# Designing a nanobody against an ArsR family regulator

Target, an ArsR family transcriptional regulator from Pseudomonas veronii: MTDPMNPITLFKCLADDTRTKITMLVVSEGELCVCELTAALEMNQPKISRHLALLRSAGLLMDRRQGQWVYYRLNPDLPAWVTAVLKEVVDANQQWLETETKRLCAMNDRPINQAVCS

Starting nanobody: QVQLVESGGGLVQAGGSLRLSCAASGRTDLIVVMGWFRQAPGKERESVAAIRWLGGRTHYADSVKGRFTISRDNSKNTVYLQMNSLKPEDTAVYYCAANTYSVSTSEPAYDYWGQGTQVTVSS

The site on the target spans a helix end and loop at V27 to E31, strand residues R64 and R73, a loop around P76, a helical surface including K87, V90 and Q94, and the tail from I112 to S118. The nanobody meets it with three loops, CDR1, CDR2 and CDR3.

Every binding outcome here comes from evaluating a predicted structure, so neither structures nor outcomes are measured. Numbering is sequential along each chain, rather than by an antibody scheme, and residues belong to the binder unless marked as the target's.

## CDR3 and its neighboring loops

What does Y101T, in CDR3, do to the starting design?

Result: Predicted affinity is much lower. Y101 pairs its backbone with target E31 and rests against target E31 and R73, whereas the variant cannot be placed reliably. Short, branched threonine may lose that packing and disturb the backbone pairing.

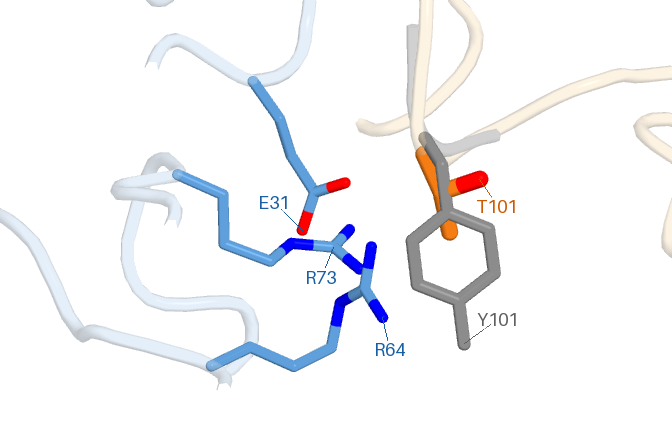
Y101T beside target E31, R64 and R73, with the old side chain gray, the new one orange and target residues blue. In every panel, a dashed line is a polar contact in that particular model; the text goes by what most predictions agree on, which may be fewer bonds.

How does V103L+T105W, enlarging two CDR3 side chains, fare?

Result: The pair is predicted to impair binding severely. V103 makes backbone hydrogen bonds with target E29 and V116, and T105 with target Q114. No dependable complex emerges for the variant, perhaps because added bulk keeps the backbones apart, though either edit could be responsible.

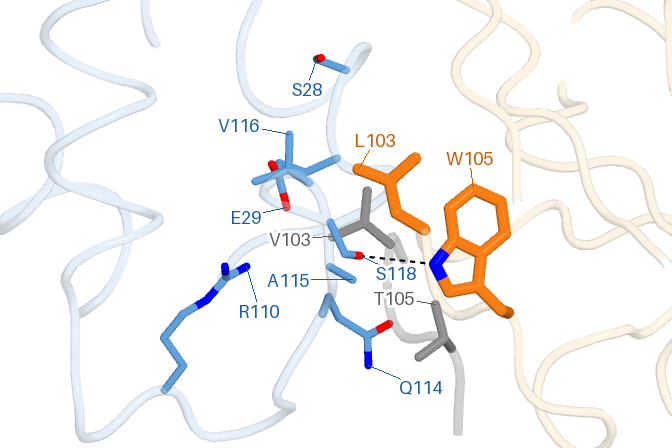
V103L+T105W with target E29, Q114, A115 and V116.

What follows from R27W+Y101Q, in CDR1 and CDR3?

Result: This variant is computed to be highly unfavorable. It replaces both the arginine that hydrogen-bonds to the backbone of target P76 and the ring lying against target E31 and R73. Its position on the target is uncertain, and the two effects cannot be separated.

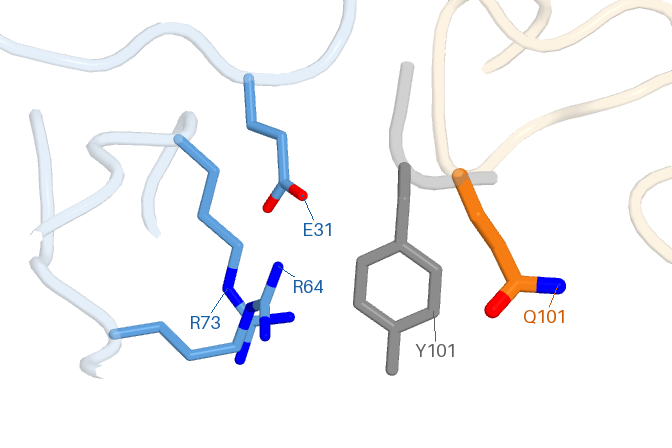
Y101Q near target E31, R64 and R73.

How does T28D+S102F, in the same two loops, compare with the start?

Result: Predicted affinity is lower. T28 only grazes target K87, while S102 lightly meets target E29, G30, E31 and I112. A new charge or a large ring may fit poorly there, but without a reliable model the cause stays open.

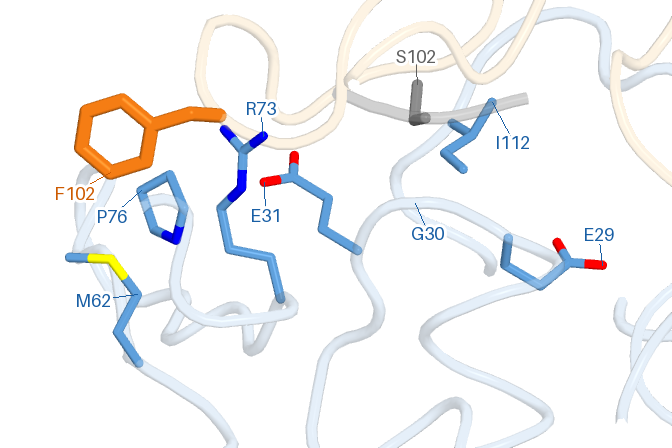
S102F, overlaid on the earlier design's pose, with target E29, G30, E31 and I112.

What happens when V103D puts an acid in CDR3?

Result: The edit is predicted to diminish binding. Valine nestles against target E29 and A115, and the variant has no well-defined placement. Aspartate plausibly gives up nonpolar packing while bringing a negative charge close to the target's glutamate.

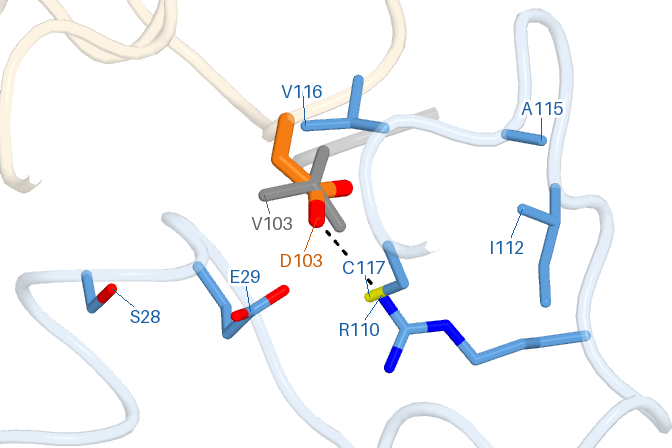
V103D among target E29, A115 and V116.

What is the effect of L54I+Y101H, in CDR2 and CDR3?

Result: The combination is computed to be unfavorable. L54 sits against target V27, K87 and V90, and Y101 against target E31 and R73. Shifting the branch at 54 or shrinking the ring at 101 could loosen the fit, but the modelled complex is too uncertain to say.

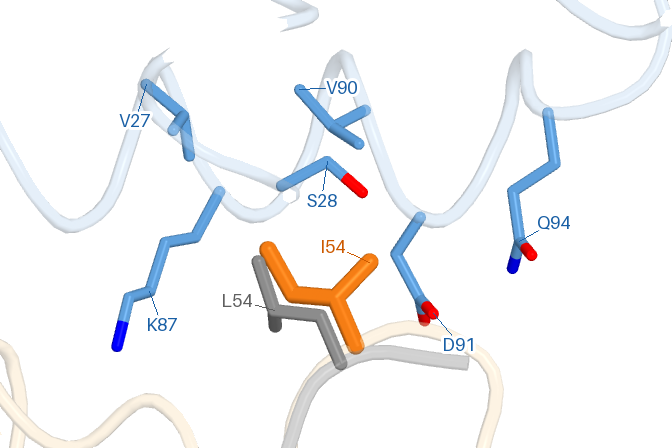
L54I facing target V27, K87 and V90.

How does R57N+Y101R, removing an arginine from CDR2 and adding one to CDR3, fare?

Result: It is predicted to improve binding and becomes the best design so far. N57 touches target S118, as R57 does. R101 keeps the backbone bond and packing with target E31, although it lies near the target's positive R64 and R73, and T100 loses its hydrogen bond to target R73. Attraction to target E31 may outweigh these costs, but neither edit is tested alone.

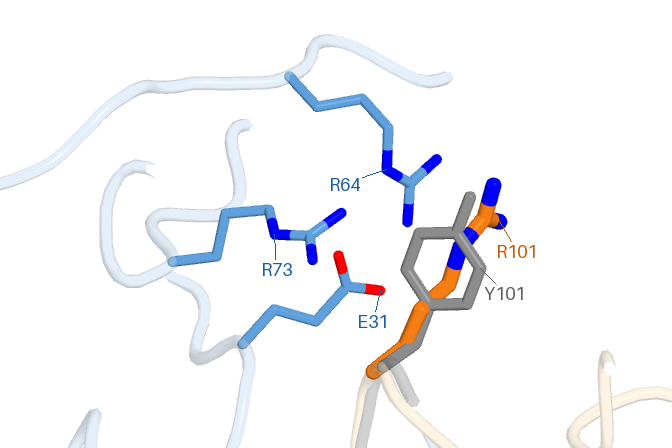
Y101R alongside target E31, R64 and R73.

## The edges of the site

With R57N+Y101R carried forward, what does R27N+G55A do in CDR1 and CDR2?

Result: Predicted affinity is far lower. R27 bonds to the backbone of target P76, and G55 just brushes target Q94. The variant finds no convincing placement. Asparagine may be too short to reach, or alanine may restrict a turn that glycine allows.

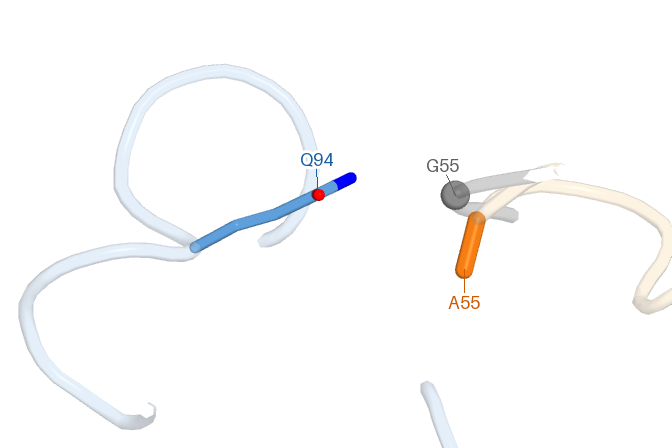
G55A, overlaid on the earlier design's pose, near target Q94.

What comes of R27K+S106T, in CDR1 and CDR3?

Result: These edits are predicted to diminish binding sharply. S106 has only a glancing contact with target N113, R27's bond to target P76 is again at stake, and the new contacts are uncertain. Every variant replacing R27 fares much worse, suggesting that arginine matters, although each carries a second edit.

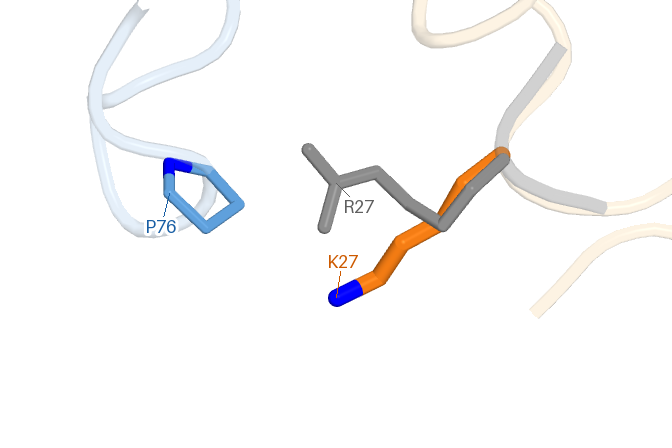
R27K, overlaid on the earlier design's pose, beside target P76.

## CDR1 and CDR2 at the target's helices

How does R52K, in CDR2, compare with the best design so far?

Result: Predicted affinity is higher, and the edit is kept. Both residues form a salt bridge with target E29, but lysine trades a hydrogen bond and packing with target V116 for similar contacts with target S28. V103, S104 and T105 also lose contacts with the target's tail, so the contacts do not readily explain the gain.

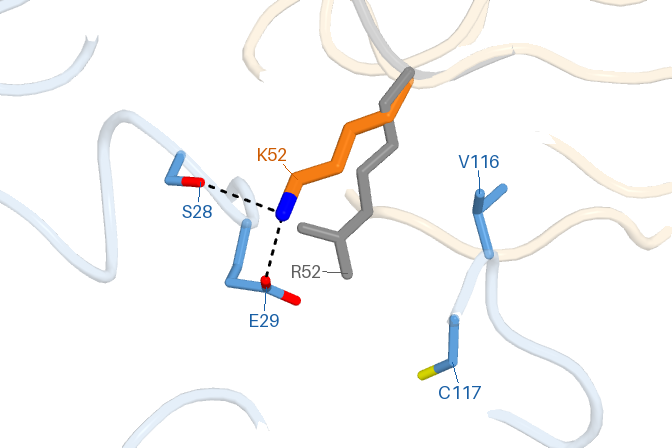
R52K with target S28, E29 and V116.

What does D29P, a proline in CDR1, do?

Result: It is predicted to impair binding. The backbone hydrogen bond to target K87 survives, while V103 gains packing against target A115 and T105 loses it against target V116. That exchange offers no clear cause, though proline may constrain the loop or remove a useful negative charge near the target's lysine.

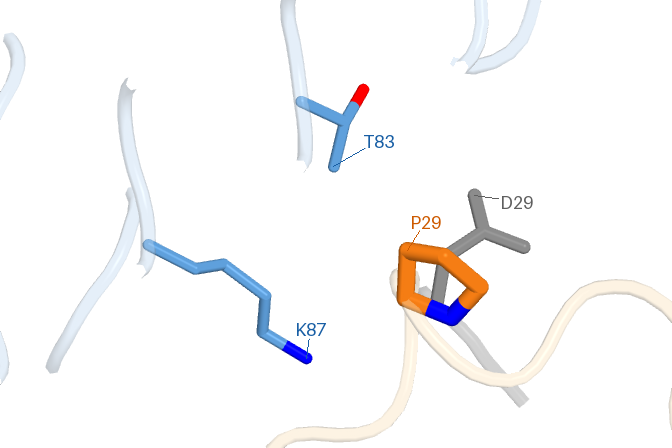
D29P next to target T83 and K87.

How does V33L+G55R, enlarging residues in CDR1 and CDR2, fare?

Result: The pair is predicted to boost binding and joins the best design so far. L33 keeps valine's contact with target V116. Where glycine merely skims target Q94, R55 lies against target S28 and forms a salt bridge with target E29.

Elsewhere, D29 gains a hydrogen bond to target T83, K52 shifts its hydrogen bond from target S28 to target V116, and V103 loses its backbone bond with target E29. The added charge pairing is a plausible benefit, but leucine may contribute too.

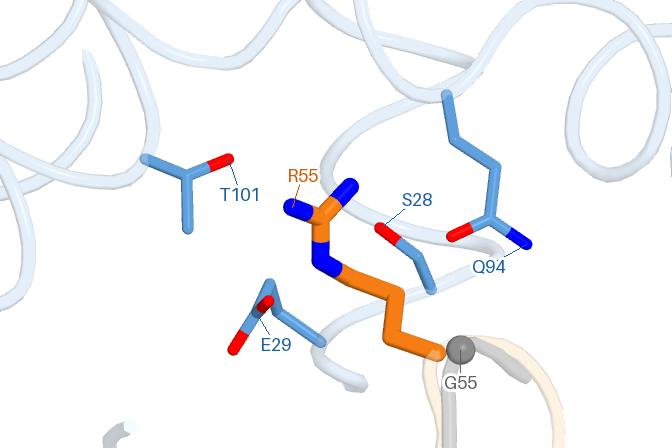
G55R among target S28, E29 and Q94.

## The target's tail and the surfaces beside it

What follows from R55T+T105Y, in CDR2 and CDR3?

Result: This variant is computed to be unfavorable. T55 touches target Q94, giving up the contact with target S28 and the salt bridge to target E29, and D29 lets go of target T83. Y105 retains the backbone pairing with target Q114 and spreads over target Q114, A115 and V116, apparently without making up for the losses.

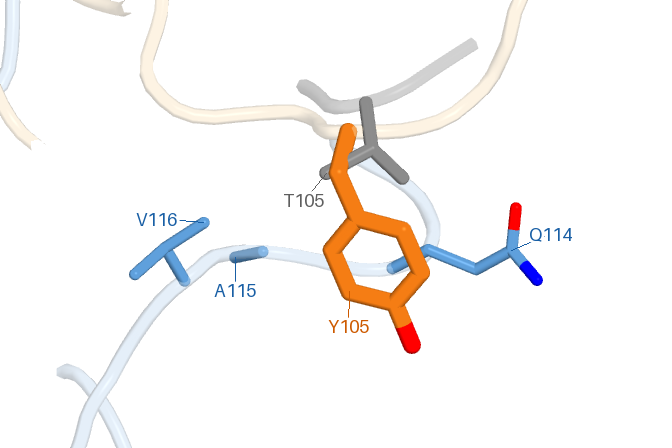
T105Y along target Q114, A115 and V116.

What is the effect of L33F+T105N, in CDR1 and CDR3?

Result: Predicted affinity is much lower. Both original residues hold the tail, L33 at target V116 and T105 at target Q114. The variant yields no trustworthy arrangement. Phenylalanine might crowd the tail, or asparagine might support the extended backbone less well than threonine.

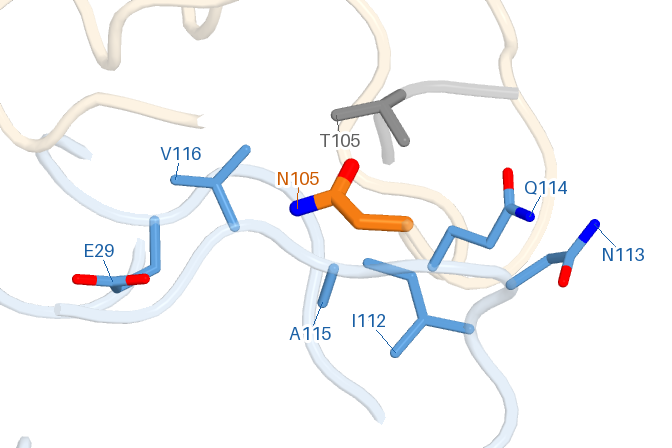
T105N, overlaid on the earlier design's pose, with target N113, Q114 and V116.

How does K52R+L54F, both in CDR2, compare?

Result: Predicted affinity is about the same, so neither edit is kept. R52 reproduces lysine's contacts with target E29 and V116. F54 preserves leucine's contacts and also reaches target S28 and D91, while packing elsewhere is both gained and lost. Given the earlier preference for K52, the edits may offset each other.

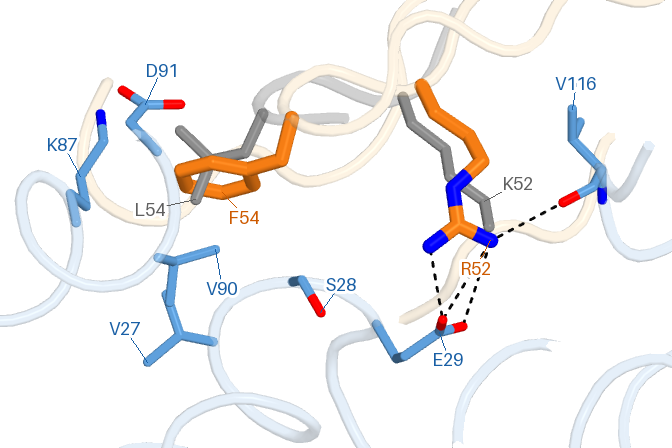
K52R+L54F with target V27, S28, E29, V90, D91 and V116.

What does S106P, a proline in CDR3, do?

Result: It is predicted to impair binding greatly. S106 now rests against target N113, at the end of a stretch hydrogen-bonded to the tail. The variant cannot be positioned with confidence, possibly because proline's rigid ring bends that stretch out of alignment.

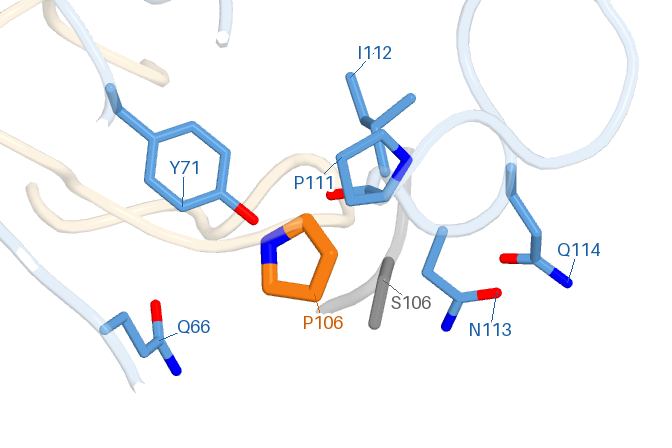
S106P, overlaid on the earlier design's pose, near target I112, N113 and Q114.

What comes of W53Y+T100S, in CDR2 and CDR3?

Result: Binding is predicted to be essentially unchanged, and the edits are not adopted. Either ring at 53 only grazes target K87. S100 lacks the backbone hydrogen bond that T100 makes to target R73 in the best design so far, and V32 and V103 shed some packing, suggesting that these contacts are dispensable here.

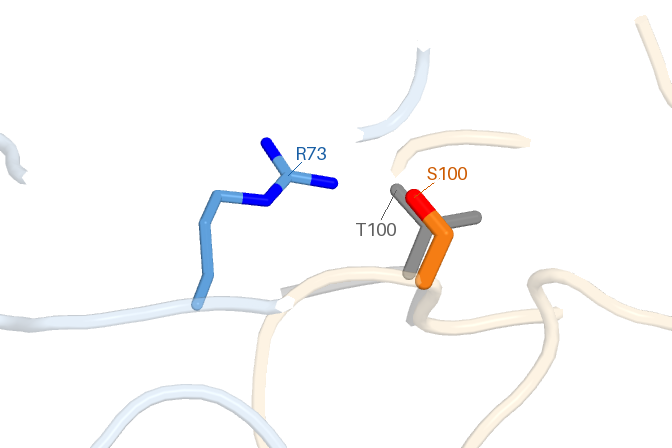
T100S beside target R73.

## The whole interface

The best design overall carries V33L+R52K+G55R+R57N+Y101R. Its interface is confidently modelled, and its predicted affinity is far higher than that of the start.

Final nanobody: QVQLVESGGGLVQAGGSLRLSCAASGRTDLIVLMGWFRQAPGKERESVAAIKWLRGNTHYADSVKGRFTISRDNSKNTVYLQMNSLKPEDTAVYYCAANTRSVSTSEPAYDYWGQGTQVTVSS

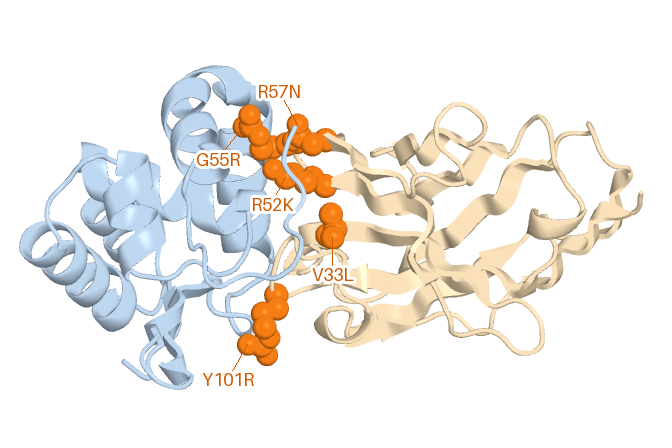
The final complex, with the target pale blue, the binder pale orange and side chains that differ from the start as orange spheres.

The predictions favor long, positive side chains facing the target's acidic residues: K52 and R55 at target E29, and R101 at target E31. Of these, only K52 is supported by an edit made alone. They also favor moderate nonpolar packing, with L33 on target V116 and L54 on target V27, K87 and V90. Phenylalanine at 54 is tolerated alongside R52.

Along the target's tail, the favored residues are the compact V103, S104, T105 and S106, with backbone pairing to target Q114 and V116. In CDR1, R27 appears worth keeping for its bond to target P76.

The predictions argue against proline at 29 or 106, aspartate at 103 and threonine at 101. Less certainly, because the evidence comes from paired edits, they also discourage glutamine or histidine at 101 and large aromatic rings at 33, 102 or 105.